Researcher: The target is a polyketide cyclase/dehydrase/lipid transport protein from Betaproteobacteria: MRVQKSISVAATPDTCWKVLTLREHQKRWLPEVVDHIPDDPAKQDGVGATSTLKIQEGKRVVDYRETITAWEPGRVLAIRLSGGSLGKMTMDVTYRFVPEANGTRLDYEADMEMKGLFILLAPLFKIISGSKVGGTLARFAQAAE

The starting design is a 70-residue minibinder: SERAKRKEIFLDFFLSLVMPDEDLKKRAIKAAQESINGFKKFEKENGPNDEADFYIEASKELMEIIEASL

Predicted structure:
């Protein structure tokens, strides 16, 4: 299952990159993040860096595993998520920044690998995931601008 | 129980995303029915399956809660 969305941000790619990657900015566009704990504080950035994301989901704080799968400062961040409410699924998320005359285009892509019978829940995930992404990207633009 | 806990987690996740938006509620009801139909087809073709039964039950409860909120 794949979700794609693009927005225009009235800020430079470097500013967008800071909002995307710096912890002090993360809660501004992802208010559900309670904590982001790197496995190795000395290796928090770059491909292969791993961490735990603690996410508030209703009354529960749920742990997700994050691995950075692409790291091109100012241009591309890709991550793989597993655990939490994903169960046995994985989700690959890619953020791409493309310079424009009046700012930056953010291209968001999320690809959810669904296994076994769980693939039959794809209709539900597709409707709900698309809506959540719109709100997240709107908050991202606000934080960057 | 483990099964009841799994269902509670399923419902909490989907309801937290849907309840603020009436259009999403209506679309989620249709999507849940599509998923139920898929699981029922799987069982018709392959025989009874406990995981398919779980997701059918959980999706029906999701629909009922959403419908009651409209």
């Amino acid at each position: 299952m794949r979700v794609q969305k693009s927005i225009s941000v009235a800020a430079t790619p470097d500013t967008c990159w800071k909002v995307l990657t710096l912890r002090e900015h993360q809660k501004r566009w992802l208010p559900e993040v309670v904590d982001h704990i790197p496995d190795d504080p000395a290796k928090q950035d770059g491909v292969g860096a791993t961490s735990t994301l603690k996410i508030q989901e209703g009354k529960r704080v749920v742990d997700y595993r994050e691995t950075i799968t692409a790291w091109e400062p100012g241009r591309v961040l890709a991550i793989r998520l597993s655990g939490g409410s994903l169960g046995k699924m994985t989700m690959d998320v890619t953020y791409r920044f493309v310079p424009e005359a009046n700012g930056t285009r953010l291209d968001y892509e999320a690809d959810m690998e669904m296994k076994g019978l769980f693939i039959l829940l794809a209709p539900l995930f597709k409707i709900i995931s698309g809506s959540k992404v719109g709100g997240t990207l709107a908050r991202f633009a606000q934080a960057a601008e | 129980s483990e099964r009841a806990k799994r269902k509670e987690i399923f419902l909490d996740f989907f309801l937290s995303l849907v309840m603020p938006d009436e259009d999403l509620k209506k679309r989620a009801i249709k999507a849940a029915q599509e998923s139920i139909n898929g699981f029922k087809k799987f069982e018709k073709e392959n025989g009874p399956n406990d995981e398919a039964d779980f997701y059918i039950e959980a999706s029906k409860e999701l629909m009922e809660i959403i419908e009651a909120s409209l």

Where do they meet?

Modeller: The binder's three helices cover a mostly hydrophobic helical stretch of the target, L117 to K132, and its first helix also reaches target E57, R60 and S85. All structures and binding changes here are computed predictions, not laboratory measurements.

Researcher: Taking that design as the parent, what does A31I/F39L do?

Modeller: It is a much poorer predicted binder, with no reliable placement on the target. In helix 2, A31 fits against target P123, L124 and I127, while F39 covers target L117, L120 and L121. Isoleucine may crowd the first spot, or leucine underfill the second.

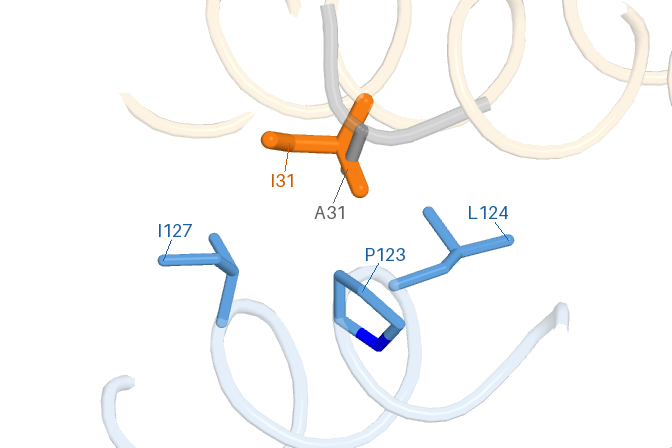
A31I beside target P123, L124 and I127, with the old side chain gray, the new one orange and target residues blue. The close-ups each come from a single predicted structure, whose polar contacts are dashed; the text counts only contacts that most of the models share.

Researcher: And F13Y/S59L?

Modeller: This is a better predicted binder and becomes the parent. In helix 1, F13 lay against target E57, S85 and F125; tyrosine keeps only E57. In helix 3, leucine replaces a serine that hardly reached the target, and rests on target L121. Binder D12 also gains a hydrogen bond to the backbone of target K59, though some contacts with target F118 and L124 fade. Covering L121 plausibly helps, but neither swap is isolated.

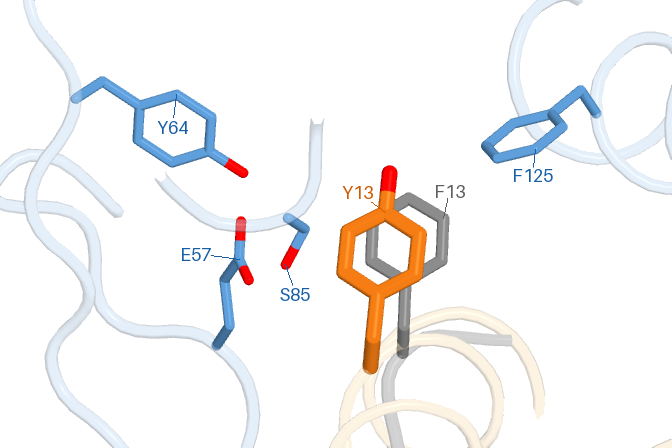
F13Y with target E57, Y64, S85 and F125.

Researcher: What about D12Q/A31V?

Modeller: That gives a poorer predicted binder. D12 in helix 1 had a salt bridge to target R60 as well as its hydrogen bond; neutral glutamine loses both and merely touches R60. Valine adds contact with target I127, apparently too little to compensate.

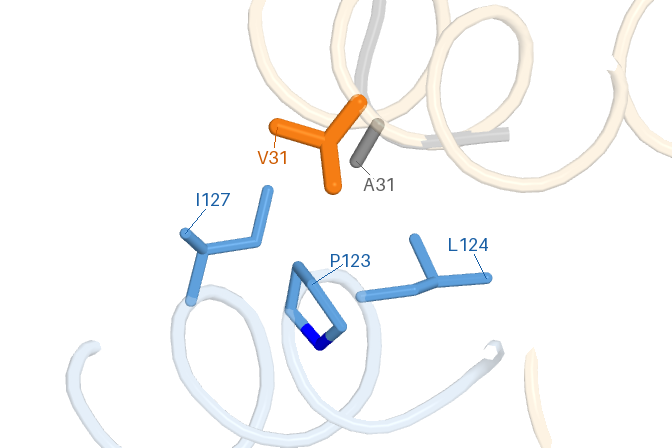
A31V with target P123, L124 and I127.

Researcher: How does S35Y/F42L fare?

Modeller: It is a far poorer predicted binder, without a dependable pose. S35 in helix 2 hydrogen-bonds to the backbone of target L120, at a spacing that tyrosine probably cannot match. Leucine also removes the F42 ring that lay on target L117.

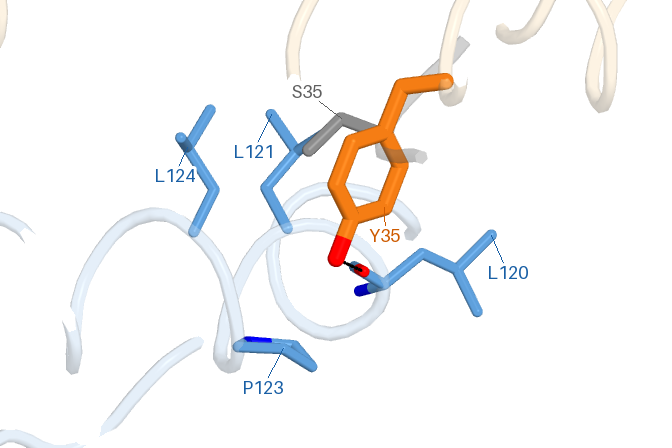
S35Y with target L120, L121, P123 and L124.

Researcher: And L17A/L59K?

Modeller: The design is a much poorer predicted binder, and its position is uncertain. Alanine shortens the helix 1 side chain that met target I128, while lysine puts a charge where L59 met target L121. Either could weaken the hydrophobic contact.

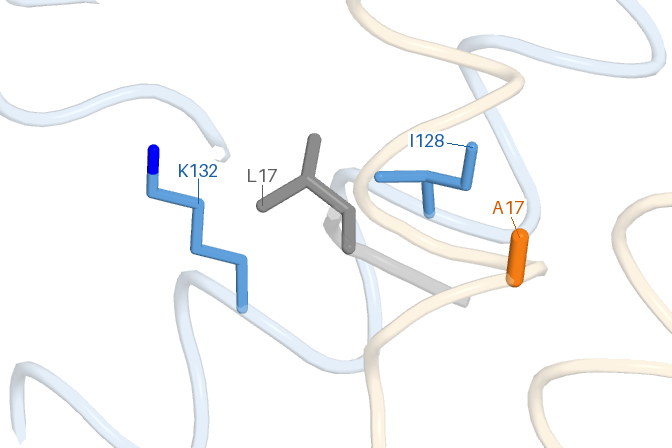
L17A, laid onto the parent's pose, with target I128 and K132.

Researcher: What happens with Y13F/F42Y?

Modeller: It is a comparable predicted binder, so the parent stays. Phenylalanine regains target S85 and F125, Y42 still lies on target L117, and binder D12 loses its hydrogen bond. Either ring seems acceptable at both positions, unless opposing effects cancel.

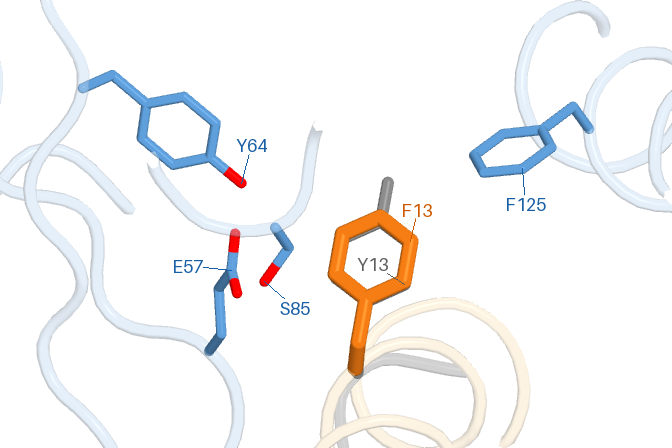
Y13F with target E57, Y64, S85 and F125.

Researcher: And F10G/L24Q?

Modeller: A far poorer predicted binder results, with no trustworthy pose. Glycine removes the ring resting on target L121 and may loosen helix 1. Glutamine makes the helix 2 contact with target I127 and S131 more polar.

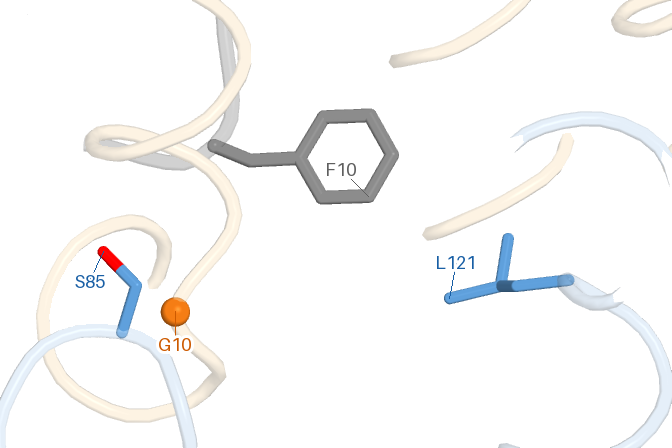
F10G, laid onto the parent's pose, with target S85 and L121.

Researcher: What does D21T/L59F do?

Modeller: It makes a much poorer predicted binder. D21, in a loop, only grazed target S131, and threonine makes no lasting contact. F59 reaches target L124 as well as L121, but binder F10 loses L121, so the larger ring may be displacing a neighbour.

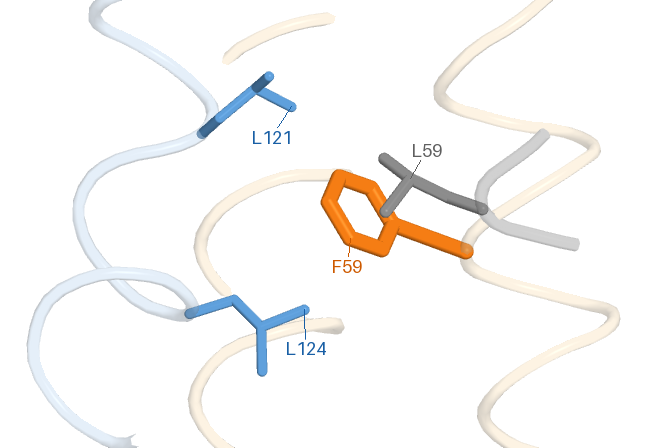
L59F with target L121 and L124.

Researcher: How about E8R/A52E?

Modeller: This one is a poorer predicted binder. Reversing the charge in helix 1 removes E8's salt bridge to target R60, and binder D12 loses its hydrogen bond. E52 in helix 3 reaches target L117, but an acid is an unlikely partner for leucine.

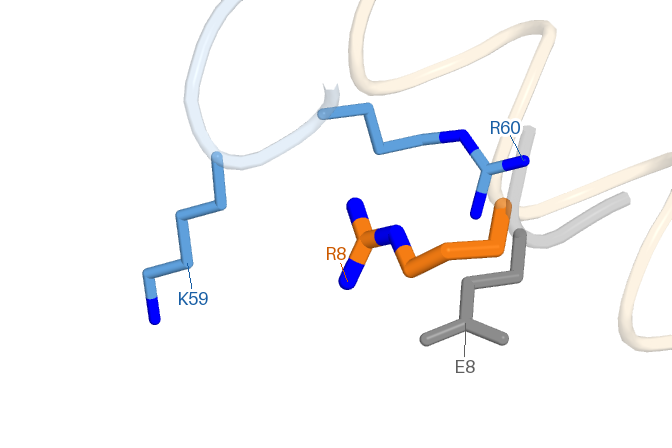
E8R with target K59 and R60.

Researcher: And L17Q/K30A?

Modeller: It is a much better predicted binder and is carried forward as the parent. Glutamine keeps leucine's contact with target I128, and position 30 in helix 2 has no persistent target contact either way. Binder E51 gains a salt bridge to target K88, though binder R6 also approaches that like charge. The contacts don't readily explain so large a gain, or say which swap supplies it.

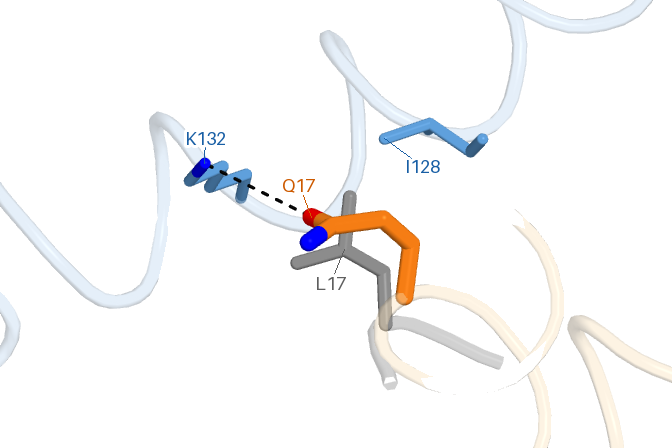
L17Q with target I128 and K132.

Researcher: What of S35L/E51I?

Modeller: That is a far poorer predicted binder, with no convincing placement. Leucine cannot make serine's hydrogen bond to the backbone of target L120, and isoleucine in helix 3 cannot pair with target K88. Both polar links probably offer something that hydrophobic bulk does not.

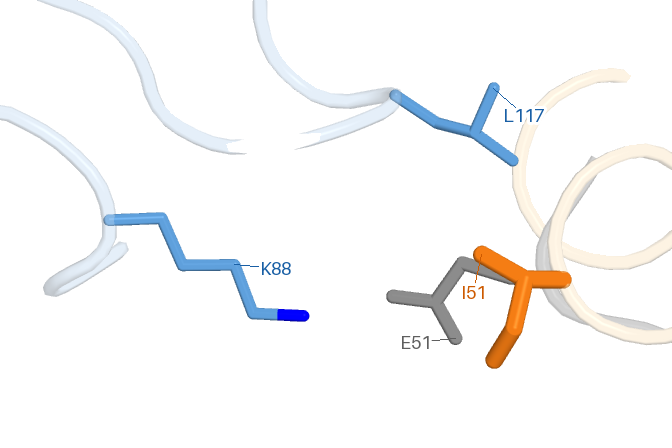
E51I, laid onto the parent's pose, with target K88 and L117.

Researcher: And A28L/F39W?

Modeller: The pair yields a much poorer predicted binder. In helix 2, L28 presses on target L124 and I127, which alanine only brushed. W39 keeps target L117 and L120 but loses L121, and binder D12's hydrogen bond goes too. The added bulk may shift the whole binder.

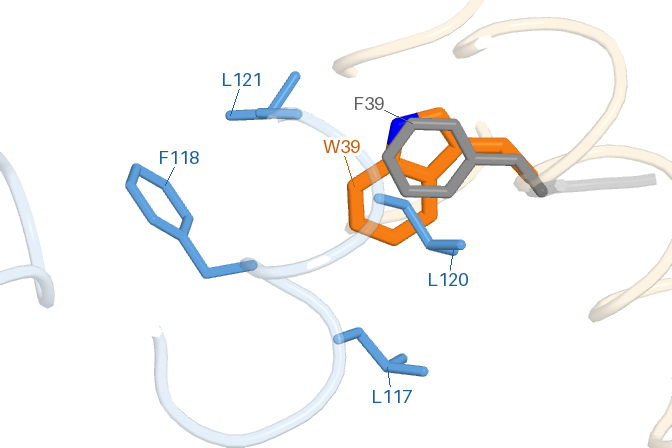
F39W with target L117, F118, L120 and L121.

Researcher: How does R6D/A52Y come out?

Modeller: As a far poorer predicted binder. Aspartate removes the like charge near target K88 but forms no steady contact. Y52 reaches target L117, while binder I9, F14 and S35 lose target S85, L86 and L121 respectively. Perhaps the ring wedges the surfaces apart.

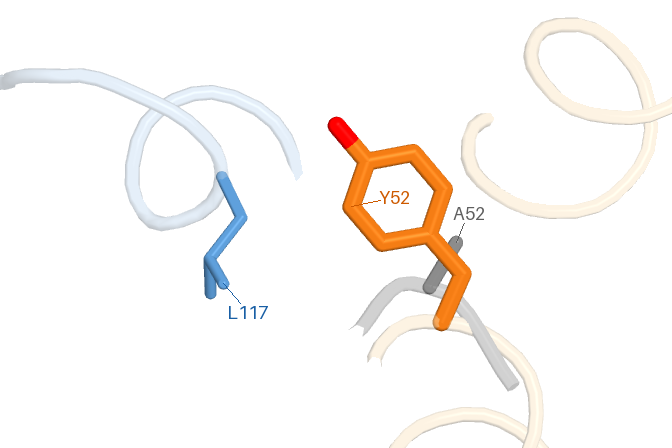
A52Y with target L117.

Researcher: And S16A/A31V?

Modeller: It is a poorer predicted binder. A16 in helix 1 settles against target E57, and V31 again adds target I127. Binder E8 gains a salt bridge to target K59, but binder D12 loses its hold there. Both designs with V31 fall behind, which casts suspicion on valine without isolating it.

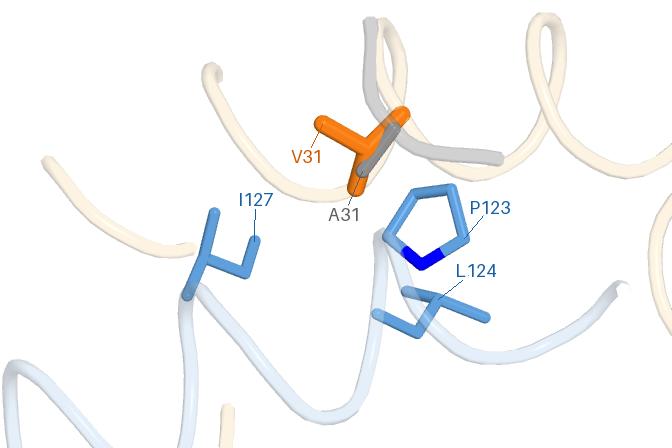
A31V with target P123, L124 and I127.

Researcher: What about A32G/L59Y?

Modeller: This is a much poorer predicted binder, lacking a reliable pose. A32 scarcely met target L124, but glycine could destabilise helix 2. Tyrosine, like phenylalanine earlier, may be too large for leucine's place against target L121.

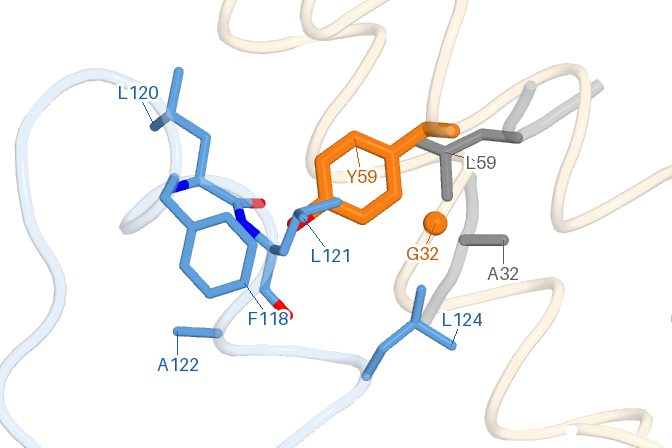
L59Y and A32G, laid onto the parent's pose, with target F118, L120, L121, A122 and L124.

Researcher: And L24Q/E51L?

Modeller: Together they make a far poorer predicted binder. Q24 keeps target I127 and S131 and even hydrogen-bonds to the I127 backbone. L51 keeps target L117 but cannot pair with K88, and binder E8 loses its bridge to target R60. The lost charge pairs may outweigh the new bond.

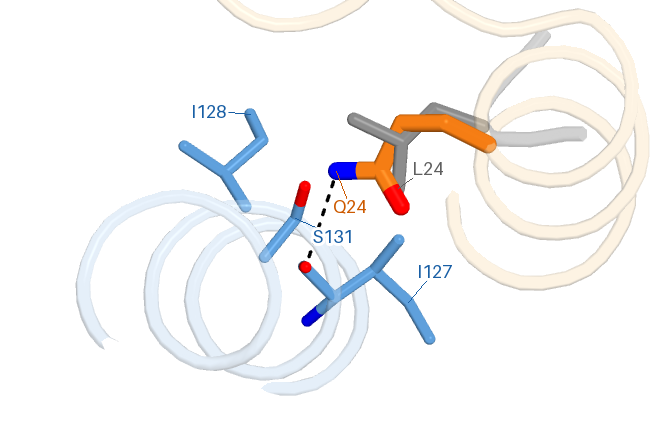
L24Q with target I127, I128 and S131.

Researcher: What does E51Y/Y55E give?

Modeller: A much poorer predicted binder, whose placement is unresolved. Tyrosine gives up the acid facing target K88, while glutamate replaces the helix 3 ring beside target F118 and L121. Each position seems to receive chemistry better suited to the other.

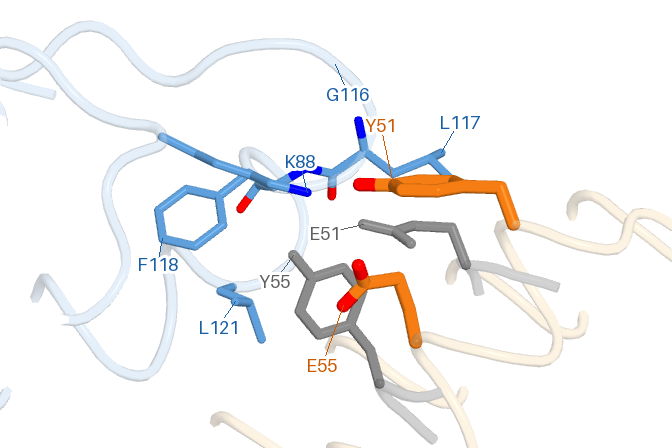
E51Y and Y55E, laid onto the parent's pose, with target K88, G116, L117, F118 and L121.

Researcher: And A28E/A31D?

Modeller: That design is a far poorer predicted binder. E28 lies against target L124 and D31 against target P123 and L124, while binder V18 loses target I128. Burying acids on a nonpolar surface, with no positive partner, is probably costly.

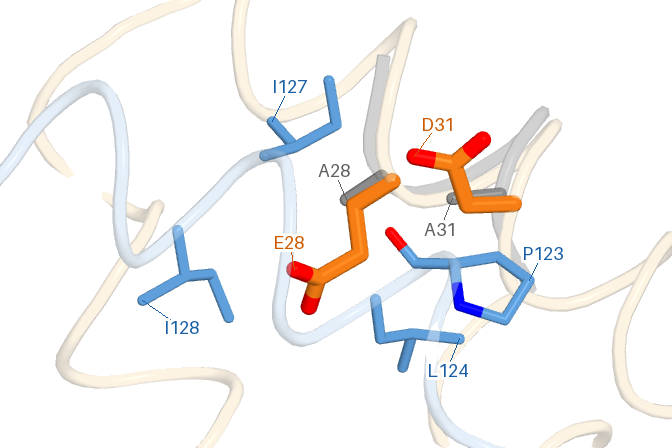
A31D and A28E with target P123, L124, I127 and I128.

Researcher: How does A32V/S35T do?

Modeller: It is a poorer predicted binder. Valine makes fuller contact with target L124. Threonine keeps target L121 but, despite its hydroxyl, loses the hydrogen bond to the L120 backbone, and binder A31 slips off target P123. Branching close to the backbone may spoil a tight fit.

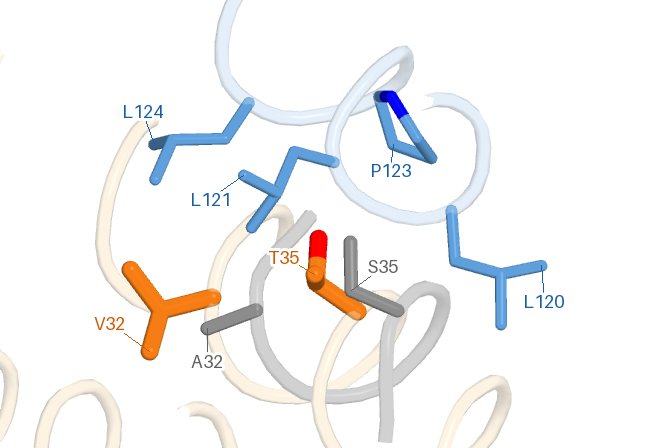
S35T and A32V with target L120, L121, P123 and L124.

Researcher: Which design is best overall?

Modeller: The one carrying F13Y/L17Q/K30A/S59L, a much better predicted binder than the start, with a confidently modelled interface: SERAKRKEIFLDYFLSQVMPDEDLKKRAIAAAQESINGFKKFEKENGPNDEADFYIEALKELMEIIEASL

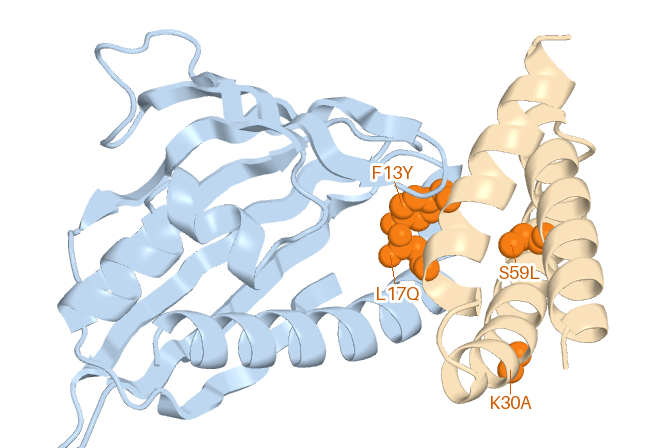
The final complex, target pale blue and binder pale orange, with side chains that differ from the start as orange spheres.

Researcher: So what does this target want from a binder?

Modeller: The predictions favor a closely fitted hydrophobic face, though paired swaps leave individual contributions uncertain. Binder F10, F39, Y55 and L59 surround target L121, with aromatic rings at 13 and 42 to either side. Binder F14, V18 and L24 cover the stretch from target L124 to S131. Glutamine at 17, beside target I128, is favored together with alanine at 30.

Where helix 2 runs close to the target, they favor small residues: alanine at 28, 31 and 32, and serine at 35 for its bond to the target's L120 backbone. At the edges they favor acids, with binder E8 and D12 near target K59 and R60, and binder E51 facing target K88.

They disfavor removing those acids, putting charge against the hydrophobic patch, introducing glycine into the helices, and enlarging binder positions 28, 31, 35, 52 or 59. An added contact often comes with a poorer predicted binder, so what counts appears to be the fit of the whole face.